# Reading a nanobody interface, one design at a time

The target is a bacterial lipoyl-binding domain-containing protein.

Target sequence: MAEEIVEAPMRGRVIRVHVQSGSRVNEGDKICDIEALKLEVPILATVSGTVKTIHVSAGQTVEGGDPLAVIGE

Starting nanobody (VHH), numbered sequentially along the chain: QVQLVESGGGLVQAGGSLRLSCAASGFTSSINAYAWFRRAPGKEREFVAAIKVGDGDTFYTDSVKGRFTISRDHAKNTVSLQMNSLRPEDTAVYYCATVDFSYGFSYWGQGTRVTVSA

Here is the predicted structure of the unmutated complex.
């Protein structure tokens, strides 16, 4: 199975991260929350799997398209 | 079932105008905001505009400020994007999306193509 990259949908600031490398997630589980549009917007796992990499931490600014996490088998 | 349907795309000459519409149906939870995104050929999807349902606050990416206007019809659960003074760089497939406090940007339409010729 190919790895799935979870990307930021737009510019925002990471508020909190809910998972770490090695975390098991189901599709729809929260990866992190970002502040965008003056809203707290959850970023969800797009597939079930194991979190291989987390690219962000709380307080970090991201742009649309930036990788947030990699989910694999 | 949840559905977002965009319409209003087409071919227009630079300097012209188009109005896009997005109809939302089948939602079981509250929609907190509507957004428009676009994807130009060979580029990543980028934010264009958003409108919050509660207070009506609007947001625009810098390249469209003063030219595009997002608006919402409360009665019909639709959102529109009025695009004026169009430029070739506005050429893209335009997508409607919803924002929900529980699901984020989980629902997207299939897109409507806008082509702006010189």
């Amino acid at each position: 199975m190919a790895e799935e990259i979870v990307e930021a949908p737009m510019r925002g600031r990471v508020i909190r991260v809910h998972v770490q490398s090695g975390s098991r997630v189901n599709e729809g589980d929260k990866i992190c929350d970002i502040e965008a549009l003056k809203l707290e917007v959850p970023i969800l796992a797009t597939v079930s799997g194991t979190v291989k990499t987390i690219h962000v931490s709380a307080g970090q600014t991201v742009e649309g398209g930036d990788p947030l996490a990699v989910i694999g088998e | 079932q949840v559905q977002l349907v965009e319409s209003g795309g087409g071919l227009v000459q630079a300097g012209g105008s188009l109005r896009l519409s997005c109809a939302a149906s089948g939602f079981t939870s509250s929609i907190n905001a509507y957004a428009w995104f676009r994807r130009a050929p060979g580029k990543e999807r980028e934010f264009v505009a958003a409108i919050k349902v509660g207070d009506g606050d609007t947001f625009y990416t810098d390249s469209v400020k003063g030219r595009f206007t997002i608006s919402r019809d409360h009665a019909k659960n639709t959102v529109s994007l009025q695009m004026n003074s169009l430029r070739p760089e506005d050429t893209a497939v335009y997508y409607c999306a919803t924002v929900d406090f529980s699901y984020g940007f989980s629902y997207w339409g299939q897109g409507t193509r806008v082509t702006v010729s010189a």

Every effect described here is judged from a predicted complex, so structures and outcomes alike are computed rather than measured.

## Design 1: F101→L and F105→Y

In the binder's CDR3, F101 rests against target L39, and F105 against target P9, M10 and V41. Do F101→L and F105→Y together tend to improve or spoil predicted binding?

They tend to spoil it, so the starting design remains the incumbent, the best so far. The variant cannot be placed reliably on the target. Leucine offers less surface than phenylalanine, and tyrosine brings a polar hydroxyl to a nonpolar patch; either could be responsible.

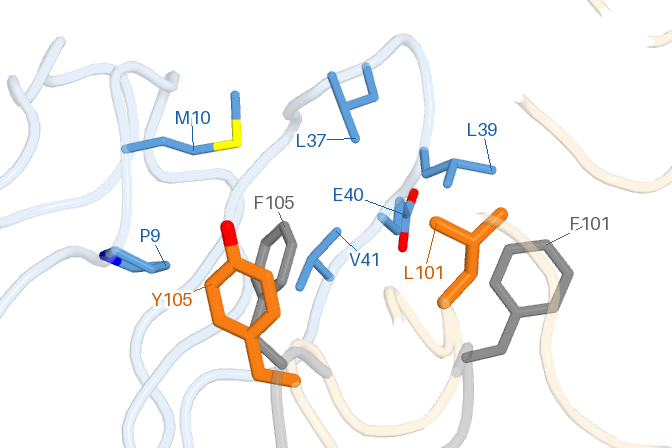
F101→L and F105→Y laid onto the incumbent's pose, with old side chains in gray, new ones in orange, and target residues including P9, M10, L39 and V41 in blue. Dashes in these pictures mark polar contacts in a single prediction; the text goes by what most predictions agree on, which may be fewer bonds.

## Design 2: F105→Y

Alone, F105→Y adds just a hydroxyl to the CDR3 ring that meets target P9, M10 and V41. Is this design predicted to bind less well than the incumbent?

Yes, weaker binding is predicted, and F105 stays. No trustworthy arrangement of the complex emerges. Proline, methionine and valine side chains offer a hydroxyl no good hydrogen-bond partner, so it may lose contact with water and gain little in return.

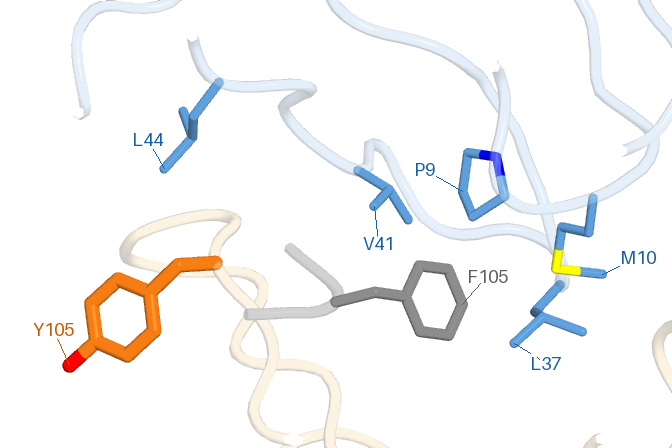
F105→Y laid onto the incumbent's pose, with target P9, M10 and V41.

## Design 3: G104→P and F105→G

Binder G104, in CDR3, only grazes target V41 and P42, while its neighbor F105 covers target P9, M10 and V41. Before G104→P and F105→G go on an order sheet, are they predicted to hurt binding?

Yes, predicted binding suffers, and neither is kept. The binder's position becomes uncertain. Glycine at 105 removes the whole aromatic side chain, and proline at 104 restricts a flexible backbone, so lost packing and a reshaped loop are both plausible causes.

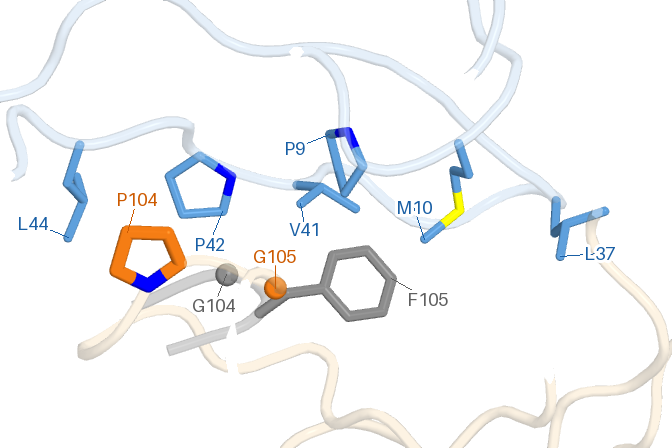
G104→P and F105→G, with target P9, M10, V41 and P42.

## Design 4: Y103→R

The binder's Y103, also in CDR3, makes only glancing contact with target P42 and L44. What is the call on Y103→R: keep, cut or indifferent?

Cut; computed binding worsens. The variant has no dependable placement, and tyrosine's faint contacts do not explain the loss. Perhaps the ring supports the loop's shape, or a positive charge sits poorly beside two nonpolar residues.

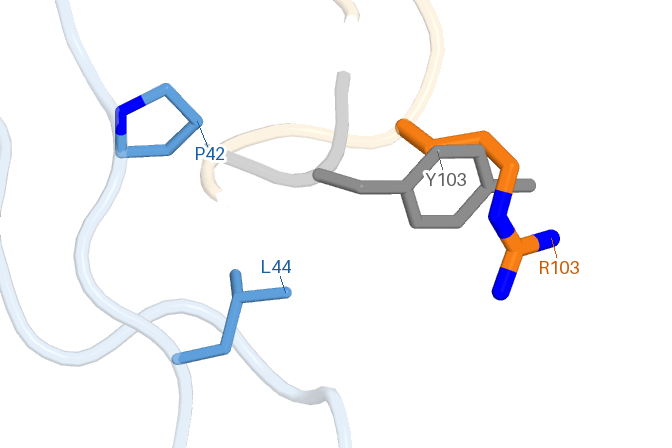
Y103→R, with target P42 and L44.

## Design 5: D57→E and S102→V

Binder D57 in CDR2 has no consistent contact with the target, and S102 in CDR3 just brushes target P42 and L44. Is the pair D57→E and S102→V expected to improve or spoil binding?

It is expected to improve binding greatly, and this design becomes the incumbent. E57 now lies against target K38 and forms a salt bridge with it, probably because glutamate's extra methylene brings the negative charge within reach. V102 still only brushes target P42 and L44, though a nonpolar side chain may suit them better. This comparison cannot divide the credit between the two changes.

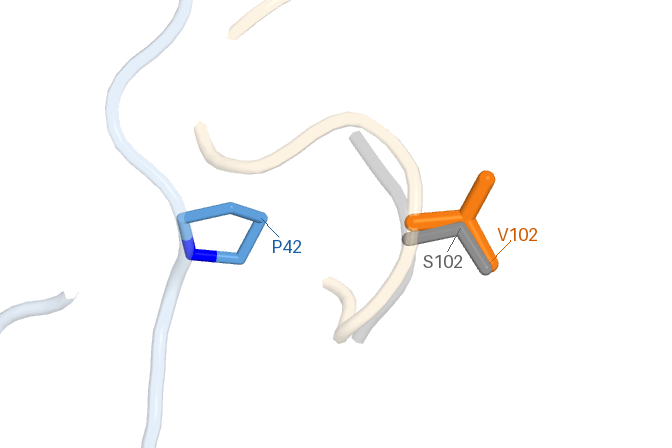
S102→V, with target P42.

## Design 6: Y103→R and F105→Y

Within CDR3, Y103 skims target P42 and L44, and F105 presses on target P9, M10 and V41. Is a design carrying Y103→R and F105→Y expected to bind less well than the incumbent?

Yes, much weaker binding is predicted, and the incumbent stands. No convincing complex takes shape. Each change was unfavorable alone in the starting design, and E57 and V102 apparently cannot offset two more polar side chains facing nonpolar surface.

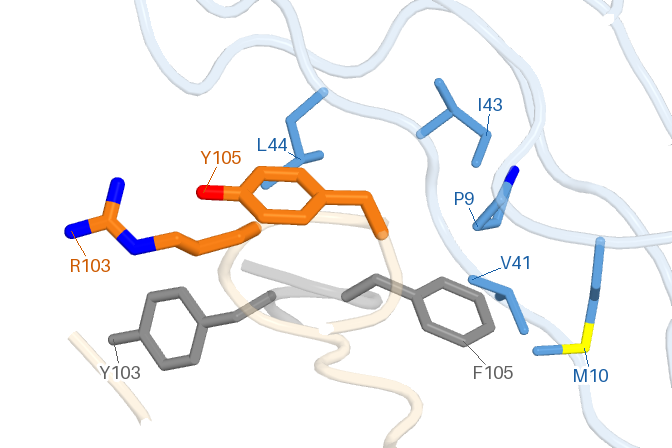
Y103→R and F105→Y, with target P9, M10, V41 and L44.

## Design 7: V99→F and F105→Y

Binder V99 in CDR3 sits against target V41, which F105 also touches along with target P9 and M10. Would ordering V99→F with F105→Y come at a cost in predicted binding?

Yes, a large one, so both are dropped. The placement is too uncertain to reveal new contacts. A phenylalanine at 99 might crowd the ring at 105 around target V41, but F105→Y is already unfavorable alone, so the effect of V99→F remains unknown.

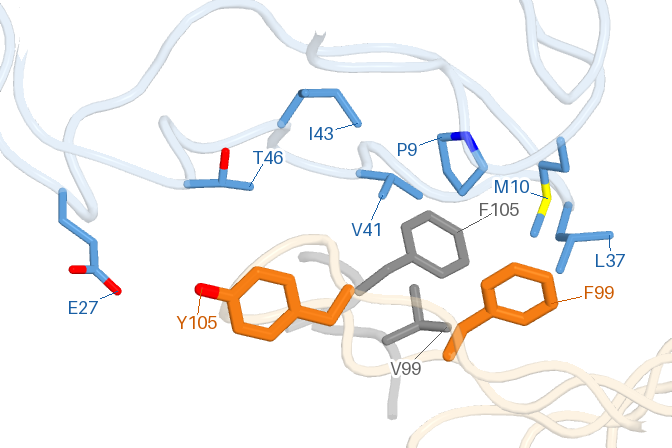
V99→F and F105→Y, with target P9, M10, V41 and I43.

## Design 8: V102→P

The incumbent's V102, in CDR3, lightly touches target P42 and L44. Is V102→P one to keep, one to cut, or a matter of indifference?

One to cut; modelled binding worsens sharply, and the binder has no settled position. Such light contacts do not account for so large a loss. Proline is nonpolar like valine, but it removes a backbone NH and limits backbone rotation, which may distort CDR3.

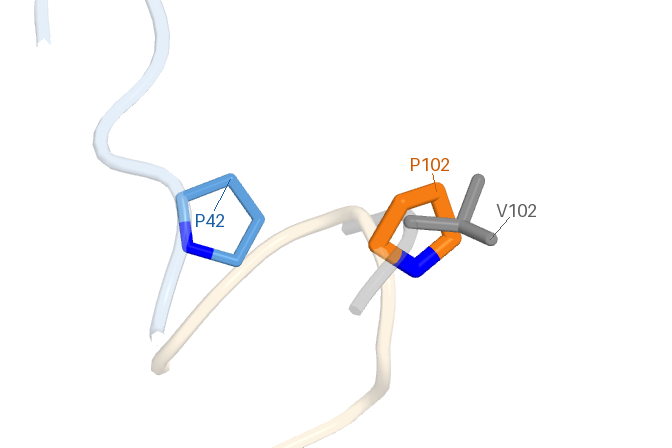
V102→P, with target P42.

## Design 9: K52→R and F59→Y

In the binder's CDR2, K52 lies along target L39 and F59 against target L37. Do K52→R and F59→Y tend to strengthen or weaken predicted binding?

They tend to strengthen it, and both pass into the new incumbent. R52 keeps the contact with target L39, Y59 keeps that with target L37, and each adds a hydrogen bond to the backbone of target L37. The likely advantage is that the guanidinium and hydroxyl groups find polar partners without sacrificing packing. Neither change is tested alone.

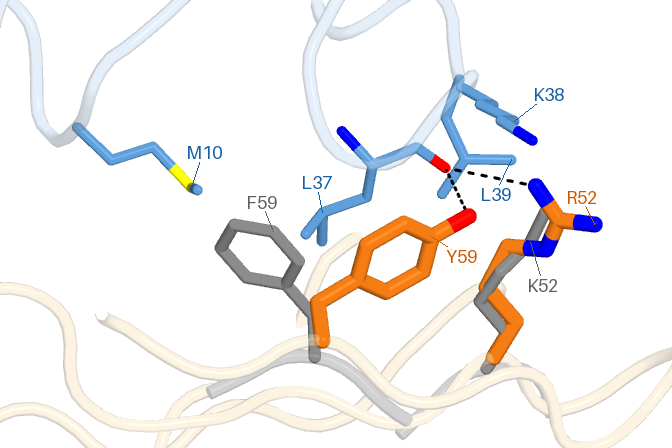
K52→R and F59→Y, with target L37, K38 and L39.

## Design 10: V102→S

V102→S restores the starting residue at a CDR3 position where valine grazes target P42 and L44. Would one expect this design to bind less well than the incumbent?

Yes, weaker binding is predicted, so V102 stays. Serine grazes the same two residues, leaving the difference unexplained by contacts. Valine's branched side chain may steady the loop. The reversal suggests that S102→V contributed to the gain in design 5.

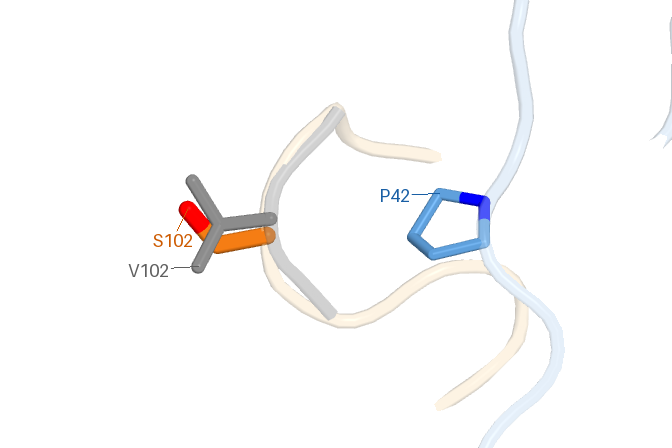
V102→S, with target P42.

## Design 11: R52→Y and G104→L

Binder R52 in CDR2 hydrogen-bonds to the backbone of target L37 and leans on target L39, while G104 in CDR3 skims target V41 and P42. Before R52→Y and G104→L are ordered, is there any predicted harm to binding?

Yes, predicted binding suffers badly, and both are set aside. No reliable binding geometry is found. Tyrosine may be unable to reproduce arginine's hydrogen bond, and leucine may not fit where glycine sat; the two effects cannot be separated.

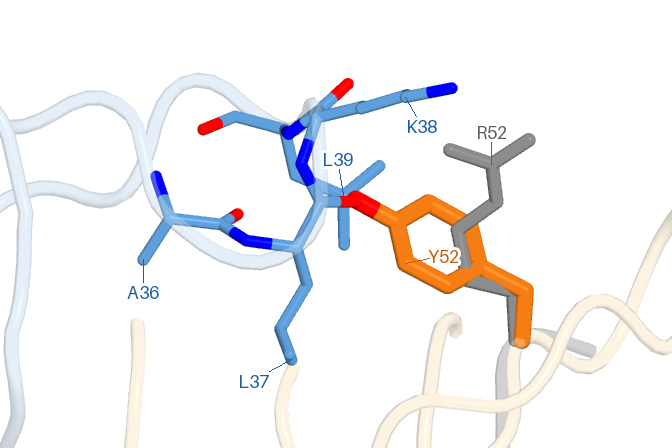
R52→Y laid onto the incumbent's pose, with target L37, K38 and L39.

## Design 12: Y59→F and G104→E

Y59 in CDR2 rests on target L37 and hydrogen-bonds to its backbone, and G104 in CDR3 has marginal contact with target V41 and P42. Keep, cut or indifferent for Y59→F with G104→E?

Cut; computed binding is far worse, with no credible placement. Phenylalanine necessarily gives up the side-chain hydrogen bond, but earlier incumbents carried F59 and still docked. Suspicion therefore leans toward G104→E, which adds bulk and charge near nonpolar residues, although this design does not isolate it.

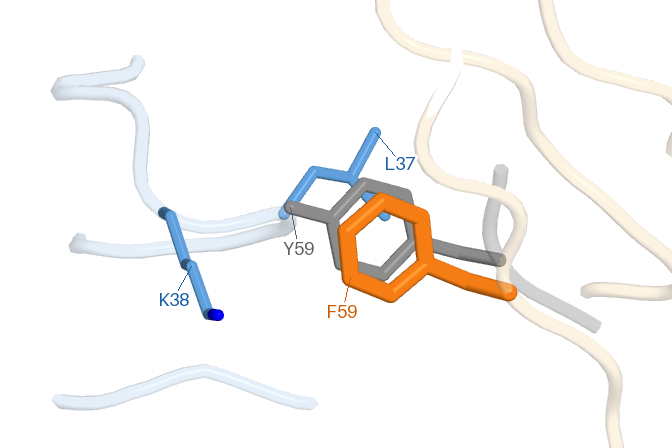
Y59→F, with target L37 and K38.

## Design 13: D100→V and G104→W

Two CDR3 residues lie at the edge of contact, D100 with target P42 and G104 with target V41 and P42. Are D100→V and G104→W predicted to improve binding or spoil it?

They are predicted to spoil it severely, and the incumbent is unchanged. The complex is too uncertain to interpret. Adding hydrophobic side chains is evidently not enough: tryptophan may be too large for glycine's place, or the aspartate may help hold the loop in shape.

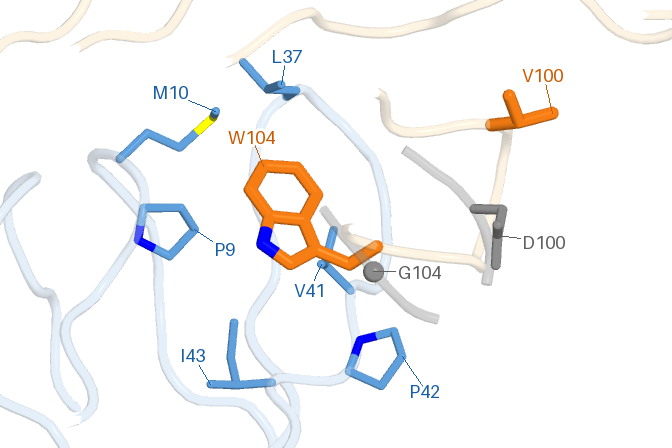
D100→V and G104→W, with target V41, P42 and I43.

## Design 14: F101→W

F101→W enlarges the CDR3 ring that rests against target L39. Would one anticipate a loss of predicted binding relative to the incumbent?

Yes, a loss is expected, and F101 is retained. W101 no longer sits on target L39 and only brushes target E40 and P42. The larger indole probably cannot settle where phenylalanine does, and so trades a useful hydrophobic contact for two marginal ones.

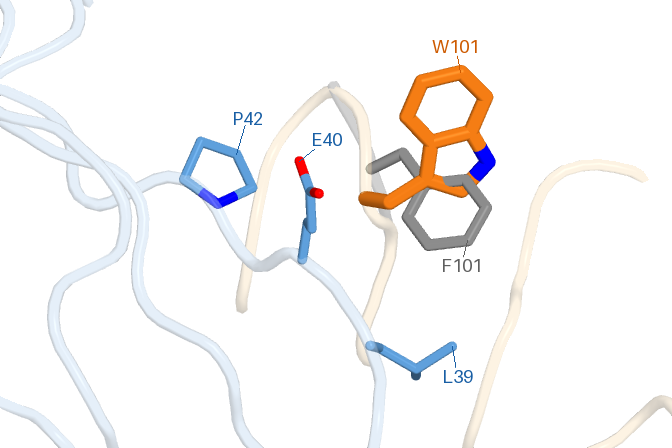
F101→W, with target L39, E40 and P42.

## Design 15: N32→L

Binder N32, in CDR1, scarcely reaches target L39. If N32→L goes on the order sheet, is binding expected to suffer?

No, the change is predicted to help, and this design becomes the incumbent. L32 nestles against target L39, and elsewhere binder F105 gains contact with target I43. Leucine is close to asparagine in size but nonpolar, which probably makes it a better neighbor for another leucine. The added F105 contact may reflect a small shift in how the binder sits.

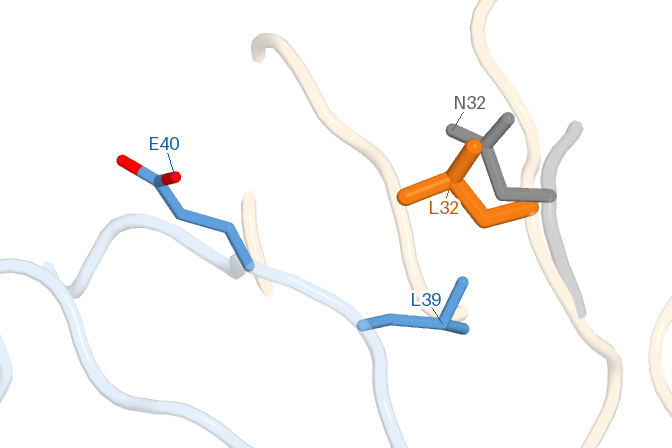
N32→L, with target L39 and E40.

## Design 16: F105→Y

F105 in CDR3 now contacts target P9, M10, V41 and I43. In this setting, what is the call on F105→Y: keep, cut or indifferent?

Cut; predicted binding falls steeply, and the binder cannot be positioned with confidence. As in design 2, the hydroxyl is the only difference. The same direction in two backgrounds suggests that this nonpolar patch lacks either room or a polar partner for it.

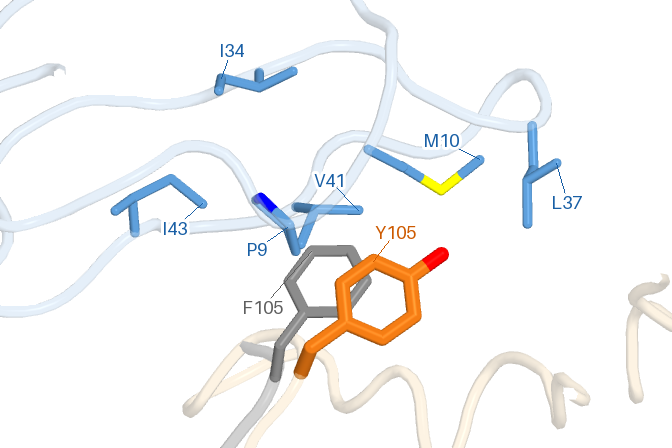
F105→Y, with target P9, M10, V41 and I43.

## Design 17: G104→Y and F105→V

In CDR3, G104 grazes target V41 and P42, and F105 lies against target P9, M10, V41 and I43. Does combining G104→Y with F105→V tend to improve or spoil modelled binding?

It spoils modelled binding by a wide margin, so neither is carried forward. No well-defined complex results. Valine is nonpolar but probably too short to span phenylalanine's four partners, and a ring one position earlier seems no substitute. Tyrosine at 104 may also disturb the loop itself.

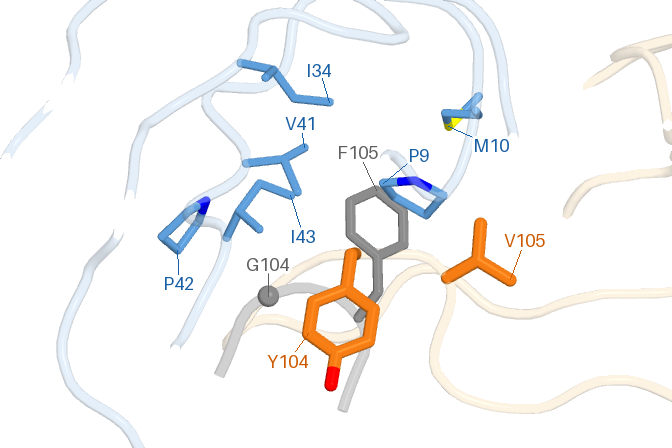
G104→Y and F105→V, with target P9, M10, V41, P42 and I43.

## Design 18: Y59→W and F105→R

Y59 in CDR2 touches target L37 and hydrogen-bonds to its backbone, while F105 in CDR3 covers target P9, M10, V41 and I43. Before an order is placed, do the predictions say that Y59→W with F105→R hurts binding?

Yes, predicted binding suffers heavily, and the incumbent holds. The variant's placement is unreliable. Arginine would bring a charge to a patch where even a hydroxyl is disfavored, and tryptophan is unlikely to put its NH where tyrosine holds its hydroxyl. Either or both may explain the loss.

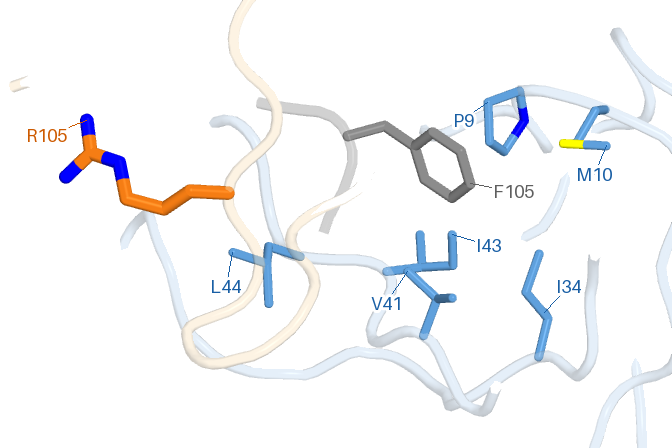
F105→R laid onto the incumbent's pose, with target P9, M10, V41 and I43.

## What this target wants from a binder

The best overall is design 15, which carries N32→L, K52→R, D57→E, F59→Y and S102→V. It is predicted to bind far better than the start, and its interface is modelled with confidence.

Final sequence: QVQLVESGGGLVQAGGSLRLSCAASGFTSSILAYAWFRRAPGKEREFVAAIRVGDGETYYTDSVKGRFTISRDHAKNTVSLQMNSLRPEDTAVYYCATVDFVYGFSYWGQGTRVTVSA

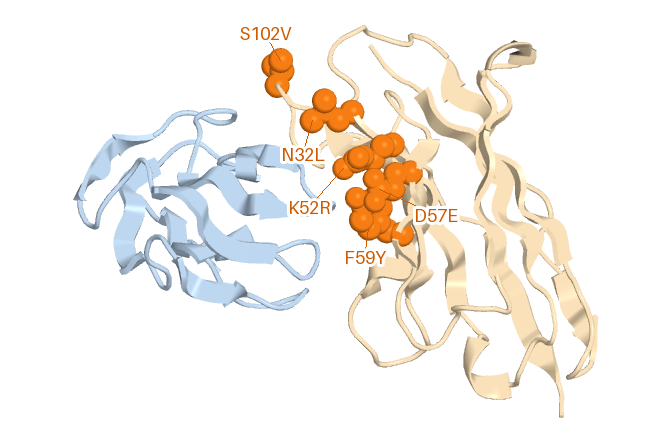
The whole final complex, with the target in pale blue, the binder in pale orange, and side chains that differ from the start as orange spheres.

The predictions favor closely fitted nonpolar side chains over the target's loop residues P9, M10 and L37 and strand residues L39, V41 and I43. Binder F105 spans target P9, M10, V41 and I43, with binder V99 also meeting target V41. The framework's F37 and F47 cover target M10, and binder F47 and A50 meet target L37, although these three positions are never varied. Near target L39, leucine is preferred to asparagine at binder position 32.

Polar groups are favored where they have a partner, as binder R52 and Y59 do in the backbone of target L37. Binder E57 forms a salt bridge with target K38 when introduced, but that is not among the final model's main contacts. Nor is the packing of binder F101, though phenylalanine there is preferred to tryptophan.

The predictions argue against tyrosine at binder position 105, and every design that replaces F105 fares worse. They also favor leaving the lightly touching part of CDR3 intact, with valine over serine or proline at 102 and tyrosine over arginine at 103. Glycine is the safest choice at 104, with the caveat that every replacement there comes paired with another change.